# Reading side-chain substitutions in a minibinder against 2-oxoglutarate ferredoxin oxidoreductase subunit delta

The target is 2-oxoglutarate ferredoxin oxidoreductase subunit delta: MPIVNREKCEGKAECVAVCPYNVFEMGIVSPQDRAALSFVGRLKGTAHGWKQAFPIHAEACRACAECVASCPEKAITLKRVAVA

The starting design is a 93-residue minibinder: SNLMRALARYKKRAFALLAQIVPVVKQYKEADGDLKRQKKLFKKLQRLSDQLAMTFEMAESIDDDDPDLQEVRKRLAEVIPDIIAINAEQMAA

A model of the two together, with the target as the first chain:
């Protein structure tokens, strides 16, 4: 399950381009989510117009890690789904 | 128009805030080894950064594509790596 770190993402969209399963789309960080960030996260968001990647199709992820490797800010991690 | 006057004020404030942030970053680097001064400068950096982000939100609500706002974004992006490094140092302390 891919997790995008809102503090680190700068909206460069490499993950969108590289993902063979179309897990990610670009979107705008909500005002509520902006308020939860550190001052650094808010400055970075300001600098790129709050455009960031969202894993809207996380269920399609096959854990190939291309998104992790491609992200210049290292904003993406893959989290295991707990086995029931 | 009142909206154009408000936009002009927000843009002027955004440039002014950025112009204040740049020397704070420089002074922080120059204060290496002076933990009290660095903590003081870090707090000032946080205040100025929050004011800049708020000013941008107001300006963007009027005209998100304004070329002067885009210029401020470009200049802000140039100083952000230093701000990230400063924040990482202070959070580790």
């Amino acid at each position: 399950m891919p997790i995008v770190n809102r503090e680190k993402c700068e909206g460069k969209a490499e993950c969108v381009a590289v993902c063979p399963y179309n897990v990610f789309e670009m979107g705008i960080v909500s005002p509520q989510d902006r308020a939860a960030l550190s001052f650094v996260g808010r400055l970075k968001g300001t600098a790129h117009g709050w455009k960031q990647a969202f894993p809207i199709h996380a269920e399609a992820c096959r854990a190939c890690a291309e998104c992790v490797a491609s992200c210049p800010e290292k904003a993406i991690t893959l989290k295991r789904v707990a086995v029931a | 128009s009142n909206l154009m006057r408000a936009l002009a004020r927000y843009k002027k404030r955004a440039f002014a805030l950025l112009a204040q942030i740049v020397p704070v970053v420089k002074q922080y680097k120059e204060a290496d080894g002076d933990l009290k001064r660095q903590k003081k400068l870090f707090k000032k950096l946080q205040r100025l950064s929050d004011q800049l982000a708020m000013t941008f939100e107001m300006a963007e609500s009027i005209d998100d594509d304004d070329p002067d706002l885009q210029e401020v974004r470009k200049r802000l992006a140039e100083v952000i790596p230093d701000i990230i490094a400063i924040n990482a140092e202070q959070m580790a302390a």

The site centres on a helical stretch of the target, where hydrophobic F39, V40, L43 and A47 lie among R42, K44, T46 and H48. Nearby are target I28, P31, R34 and the loop at G49. The binder faces the site with helices 2 and 3.

All structures and binding effects here are computed predictions, not measurements. Each mutant is built on, and compared with, the best design so far, which I call the reference.

## Helix 2 and the adjoining loop

Our model suggests that F to M at position 56, in helix 2, greatly enhances recognition of the target. Both side chains rest against target T46, but flexible methionine may let the helices settle better than a rigid ring does.

The surrounding contacts fit that idea: binder A53 now reaches target T46, binder R73 reaches G49, and binder I84 reaches V40. In exchange, binder F42 and S49 draw away from target F39 and L43, respectively, and R73 loses its hydrogen bond to the T46 backbone. M56 is carried forward.

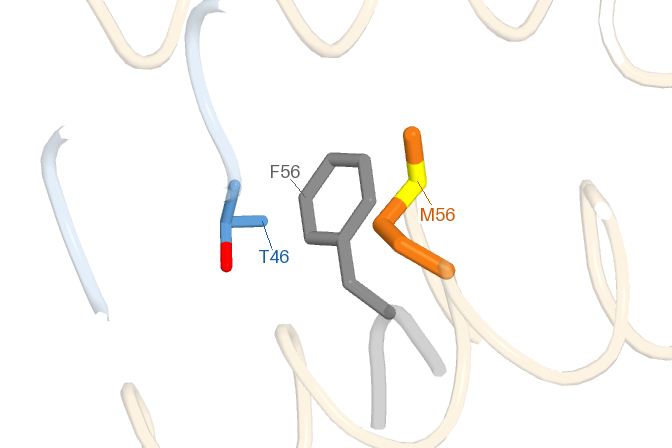
F to M at position 56 beside target T46, with the old side chain gray, the new one orange and target residues blue. Each close-up shows one of several predicted models, with close polar atoms joined by dashes; a bond that most other predictions lack is treated as absent in the text.

What D to Y at position 64 does to predicted binding is strengthen it. In this loop, aspartate only grazes target K51, whereas tyrosine lies against target I28 and G49 and hydrogen-bonds to the G49 backbone. Binder E57 also gains contact with target P31. A large ring with a polar tip seems well suited to extending the interface, and Y64 joins the reference.

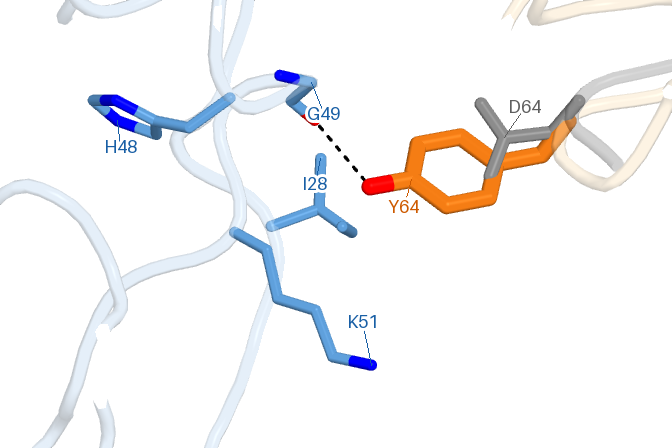
D to Y at position 64, with target I28, H48, G49 and K51.

## Helix 3 opposite target L43 and K44

In the model, K in place of I at position 80 appears to impair binding severely. Isoleucine sits against target L43 and K44, while the mutant cannot be placed reliably on the target. Repulsion between the new lysine and K44 is a plausible cause.

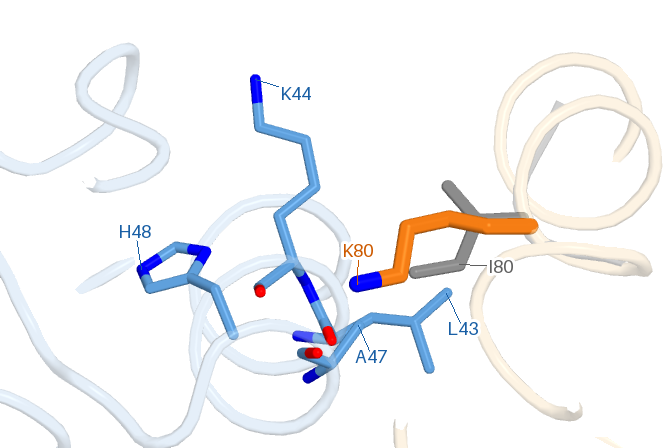
I to K at position 80, overlaid on the reference pose, with target L43, K44, A47 and H48.

The binder is next modified through I to W at position 80, and its predicted affinity falls sharply. Tryptophan keeps target K44 but trades L43 for V40, while binder S49 picks up L43. The ring may be too bulky to sit where isoleucine does.

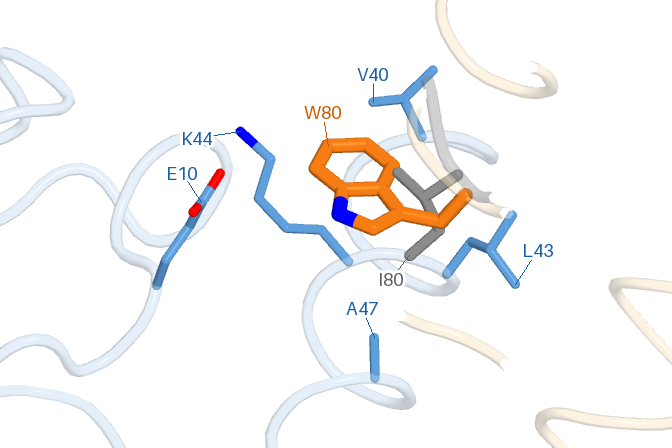
I to W at position 80, with target V40, L43 and K44.

According to the structural model, combining E to T at position 60, L to N at position 76 and I to W at position 80 greatly decreases binding. In the reference, binder E60 skims target R34 and G49, and binder L76 covers target L43, T46 and A47. The mutant has no dependable pose. Since W80 is damaging alone, the other substitutions cannot be judged.

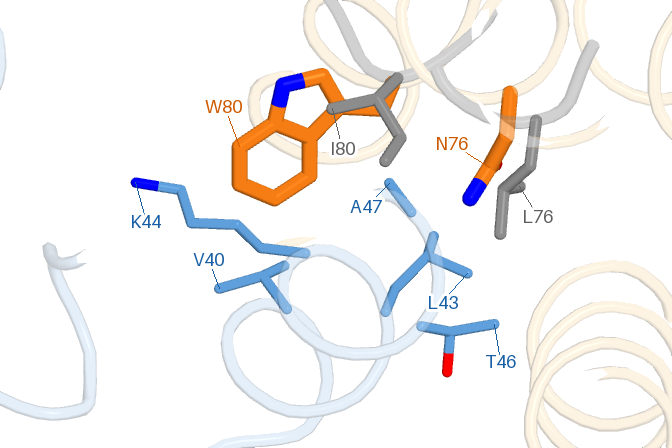
I to W at position 80 and L to N at position 76, with target L43, K44, T46 and A47.

## Along the target helix, from F39 to the G49 loop

Per the model, D to A at position 50, R to K at position 73 and N to S at position 87 together probably lower affinity. Alanine cannot keep the salt bridge from binder D50 to target R42. On helix 3, K73 retains target A47 but loses G49, and S87 retains target F39 but loses V40. Binder E57 also leaves target P31. Any of these losses could contribute.

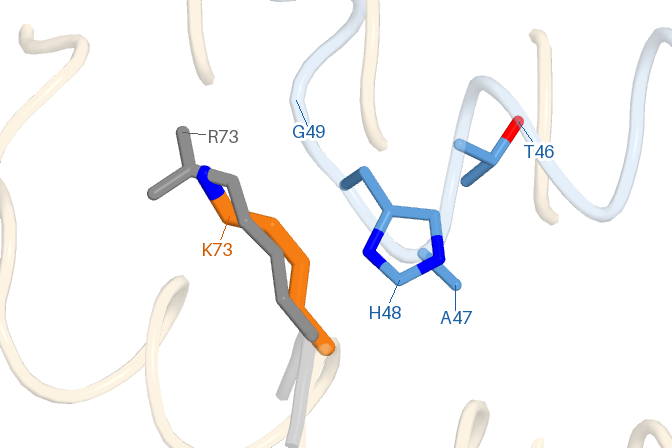
R to K at position 73, with target A47 and G49.

Our model suggests that S to V at position 49, in helix 2, hardly affects recognition. Valine keeps serine's contact with target F39 and adds L43, but binder I80 loses target K44. The changes may offset each other, and the reference keeps serine.

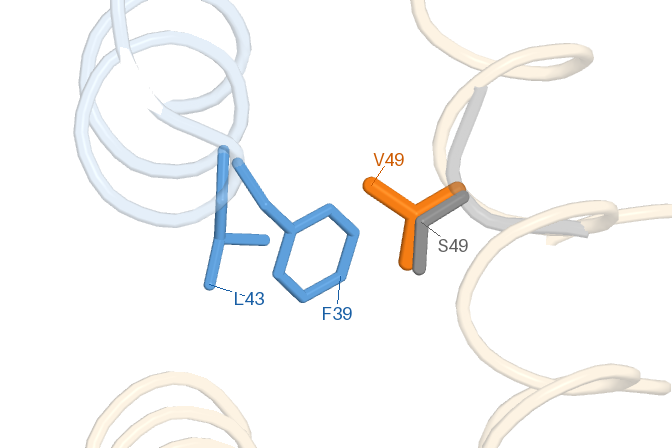
S to V at position 49, with target F39 and L43.

What Q to F at position 46, M to S at position 56 and Y to S at position 64 do to computed binding is weaken it greatly. Binder F46 meets target F39, as glutamine does. However, S56 scarcely reaches target T46, S64 gives up the tyrosine's packing and hydrogen bond, and binder E57 loses target P31. The shortened side chains are the likely culprits, although neither is tested alone.

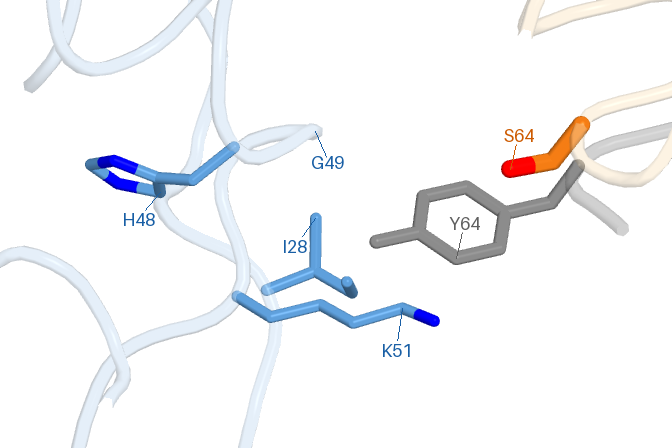
Y to S at position 64, with target I28 and G49.

## Helix 2 and the edge near target R34

Combining F to Y at position 42, E to Y at position 60 and L to S at position 76 appears to impair modelled binding badly. Binder Y42 gains packing against target F39, and Y60 touches target G49 and hydrogen-bonds to the T46 backbone. Meanwhile, S76 loses nearly all of leucine's contact, binder A53 leaves target T46, and binder E57 shifts from target P31 to R34. The new contacts may not repay the lost packing and negative charge.

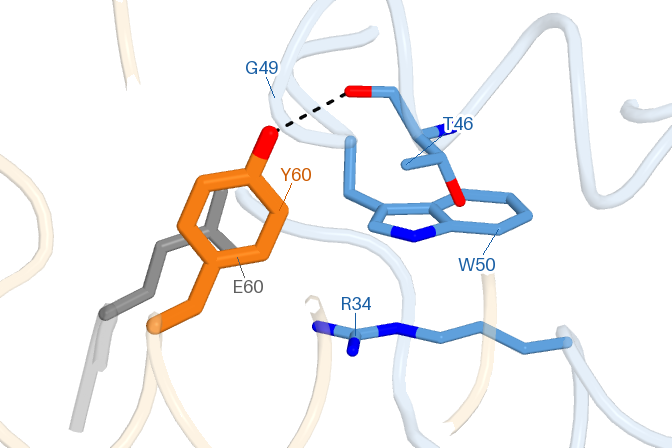
E to Y at position 60, with target R34, T46 and G49.

With S to A at position 49, D to S at position 50 and E to K at position 60, expected affinity falls steeply. Binder A49 adds target L43, but S50 loses the salt bridge to target R42, and K60 puts a positive charge near target R34. Binder E57 and Y64 also lose target P31 and I28, respectively. Both charge changes look ill suited to these arginines.

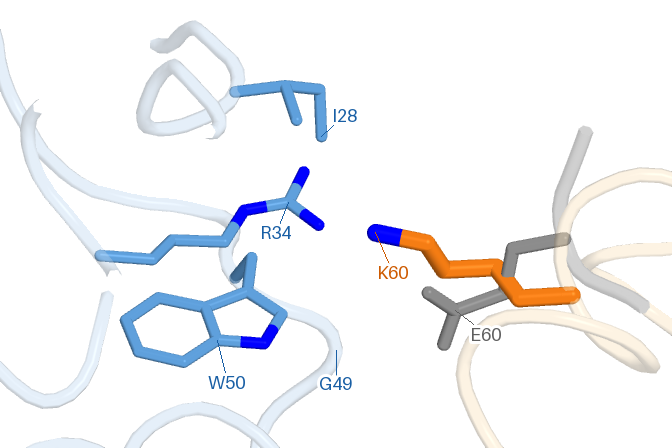
E to K at position 60, with target I28, R34, G49 and W50.

## Helix 3 opposite target F39 and A47

According to the structural model, I to V at position 83 leaves binding essentially unaffected. Valine still touches target F39 and L43, and binder S49 gains L43, so the smaller branched side chain seems sufficient. The reference keeps I83.

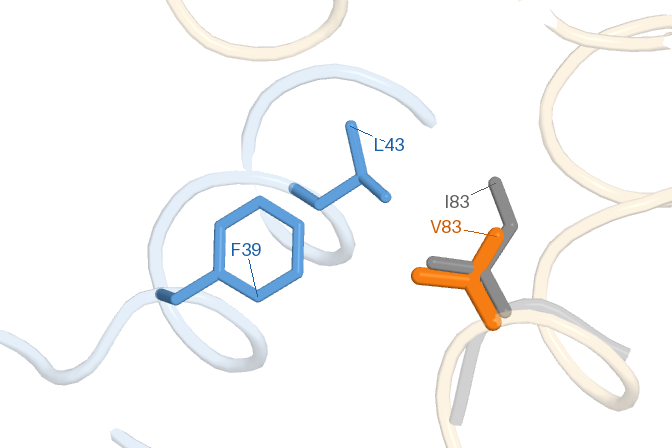
I to V at position 83, with target F39 and L43.

Per the model, R to P at position 73 probably lowers affinity a great deal. Proline keeps target A47 and loses G49, a small change for so large an effect. Proline lacks a backbone NH, so it may be disturbing helix 3.

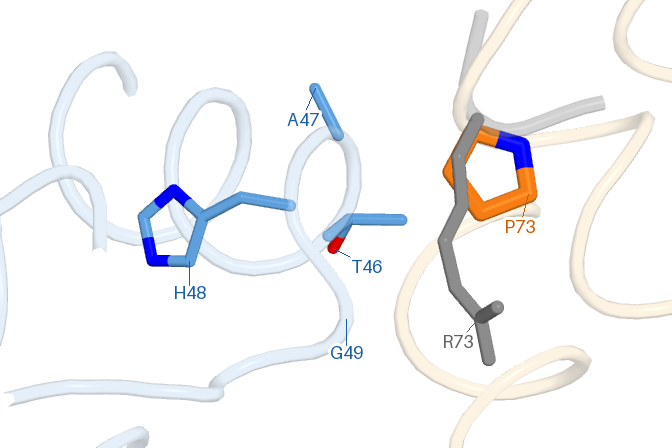
R to P at position 73, with target A47 and G49.

Our model suggests that R to Q at position 73 leaves recognition about the same. Glutamine also keeps target A47 and loses G49, which points to the backbone as proline's problem. Arginine's charge seems dispensable, though R73 stays in the reference.

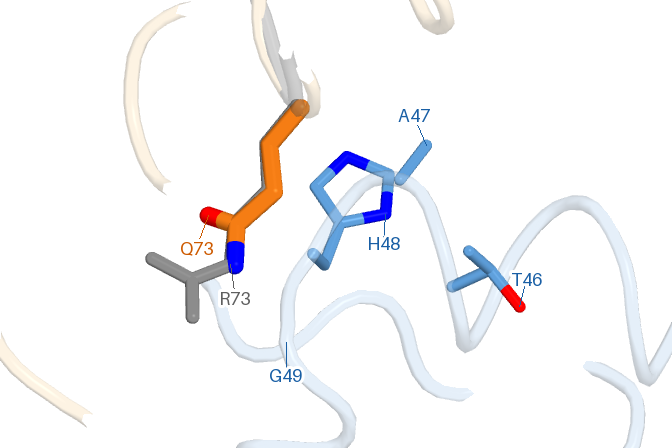
R to Q at position 73, with target A47 and G49.

## The hydrophobic patch and its charged borders

What D to Y at position 50, I to K at position 80 and N to H at position 87 do to predicted binding is weaken it drastically. No reliable pose emerges, so the new contacts are unknown. K80 alone is enough for a large drop, and removing the acidic partner of target R42 may add to it.

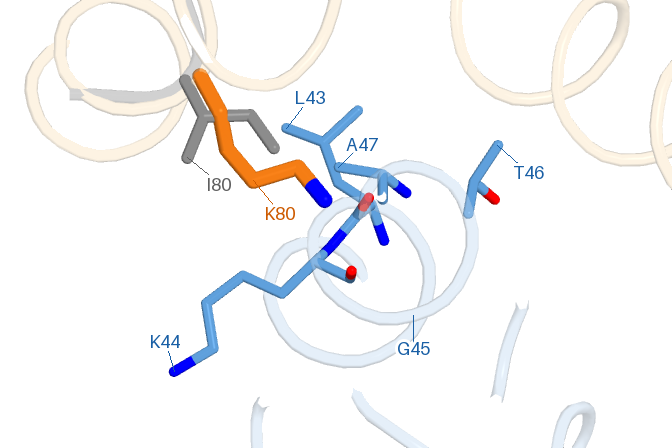
I to K at position 80, overlaid on the reference pose, with target L43 through A47.

On its own, E to K at position 60 appears to impair modelled binding severely. Glutamate makes only glancing contact with target R34 and G49, but lysine brings a like charge close to R34. Binder E57 swaps its packing against target P31 for a hydrogen bond to W50. Repulsion is the likely explanation, and it could also account for the earlier mutant containing K60. A residue can matter while making little direct contact.

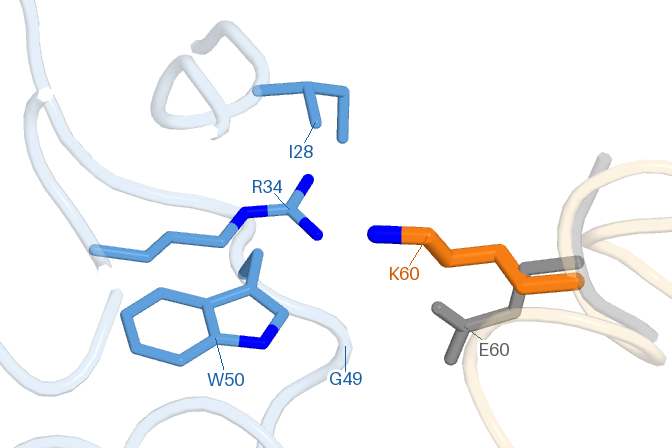
E to K at position 60, with target R34, G49 and W50.

When the binder is modified through V to I at position 22, S to V at position 49 and N to H at position 87, its computed affinity holds steady. Position 22, in helix 1, has no lasting target contact either way. V49 keeps target F39, H87 covers target F39 and V40 as asparagine does, and binder I80 loses target K44. The interface is largely preserved, and none of these substitutions is kept.

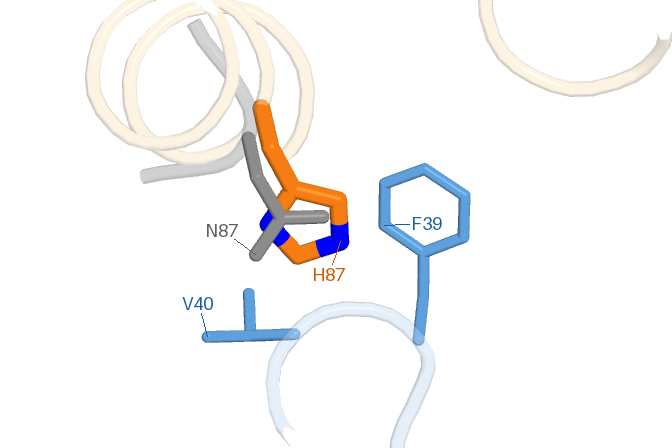
N to H at position 87, with target F39 and V40.

According to the structural model, L to H at position 76, A to S at position 77 and I to V at position 84 leave binding roughly unchanged. H76 holds target T46 and A47 but loses L43, and S77 only brushes A47, like alanine. V84 loses target K44 and merely grazes V40 and L43. The contacts do not explain why this thinner packing is tolerated. The reference stands.

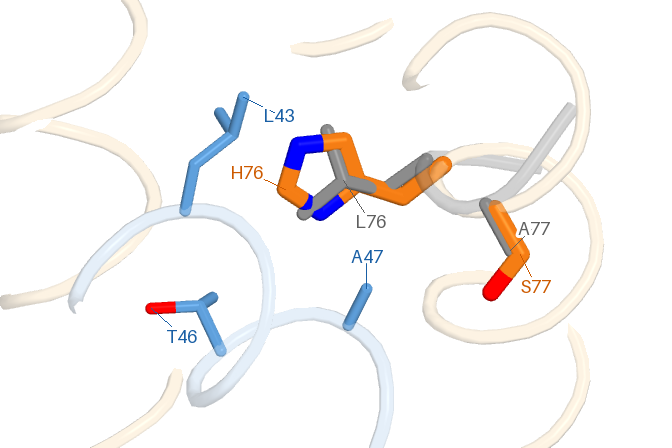
L to H at position 76 and A to S at position 77, with target L43, T46 and A47.

Per the model, A to R at position 77, I to E at position 80 and A to Q at position 93 together probably boost affinity. The long R77 side chain lies against target A47 and H48 and hydrogen-bonds to the A47 backbone. E80 keeps target L43, loses K44 and sits near the like charge of target E10. Position 93 has no stable target contact before or after. R77 is the most plausible contributor, but no mutant isolates it. All three substitutions are carried forward.

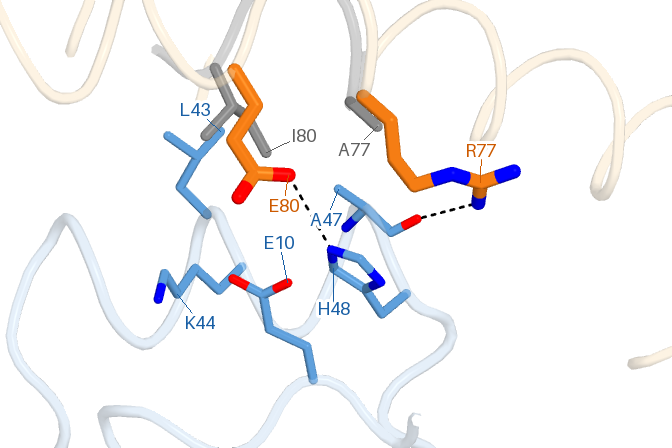
I to E at position 80 and A to R at position 77, with target E10, L43, K44, A47 and H48.

## The whole interface

The best design carries M56, Y64, R77, E80 and Q93: SNLMRALARYKKRAFALLAQIVPVVKQYKEADGDLKRQKKLFKKLQRLSDQLAMTMEMAESIDYDDPDLQEVRKRLREVEPDIIAINAEQMAQ

It is predicted to bind far better than the start. Its interface is modelled with confidence and includes a salt bridge from binder E57 to target R34.

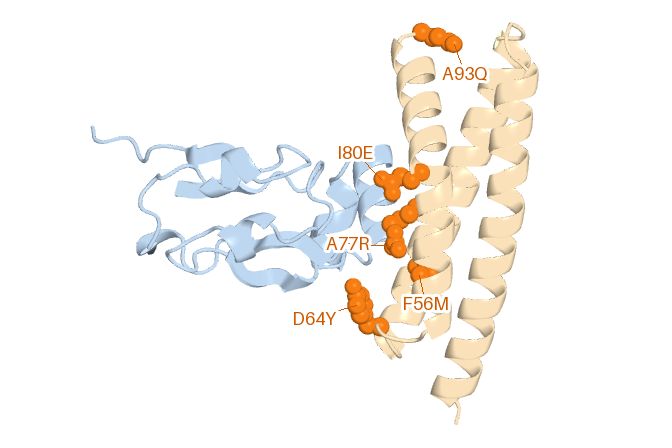
The final complex, with the target pale blue, the binder pale orange and side chains that differ from the start as orange spheres.

The predictions favor a binder that covers target F39, V40, L43, T46 and A47 with mostly nonpolar, moderately sized side chains: methionine over phenylalanine at 56, leucine at 76, isoleucine or valine at 83, and isoleucine at 84. At the edge, they favor side chains that both pack and hydrogen-bond to the target backbone, namely tyrosine at 64 and, at least alongside E80 and Q93, arginine at 77. They also favor acidic residues at 50, 57 and 60, facing target R42 and R34, though only position 60 is tested alone.

Binder positions 49, 73 and 87 tolerate some variety. The predictions argue against lysine at 60 or 80, tryptophan at 80 and proline at 73. With less certainty, because the evidence comes from combined substitutions, they also discourage removing D50 or shrinking 56, 64 or 76 to serine.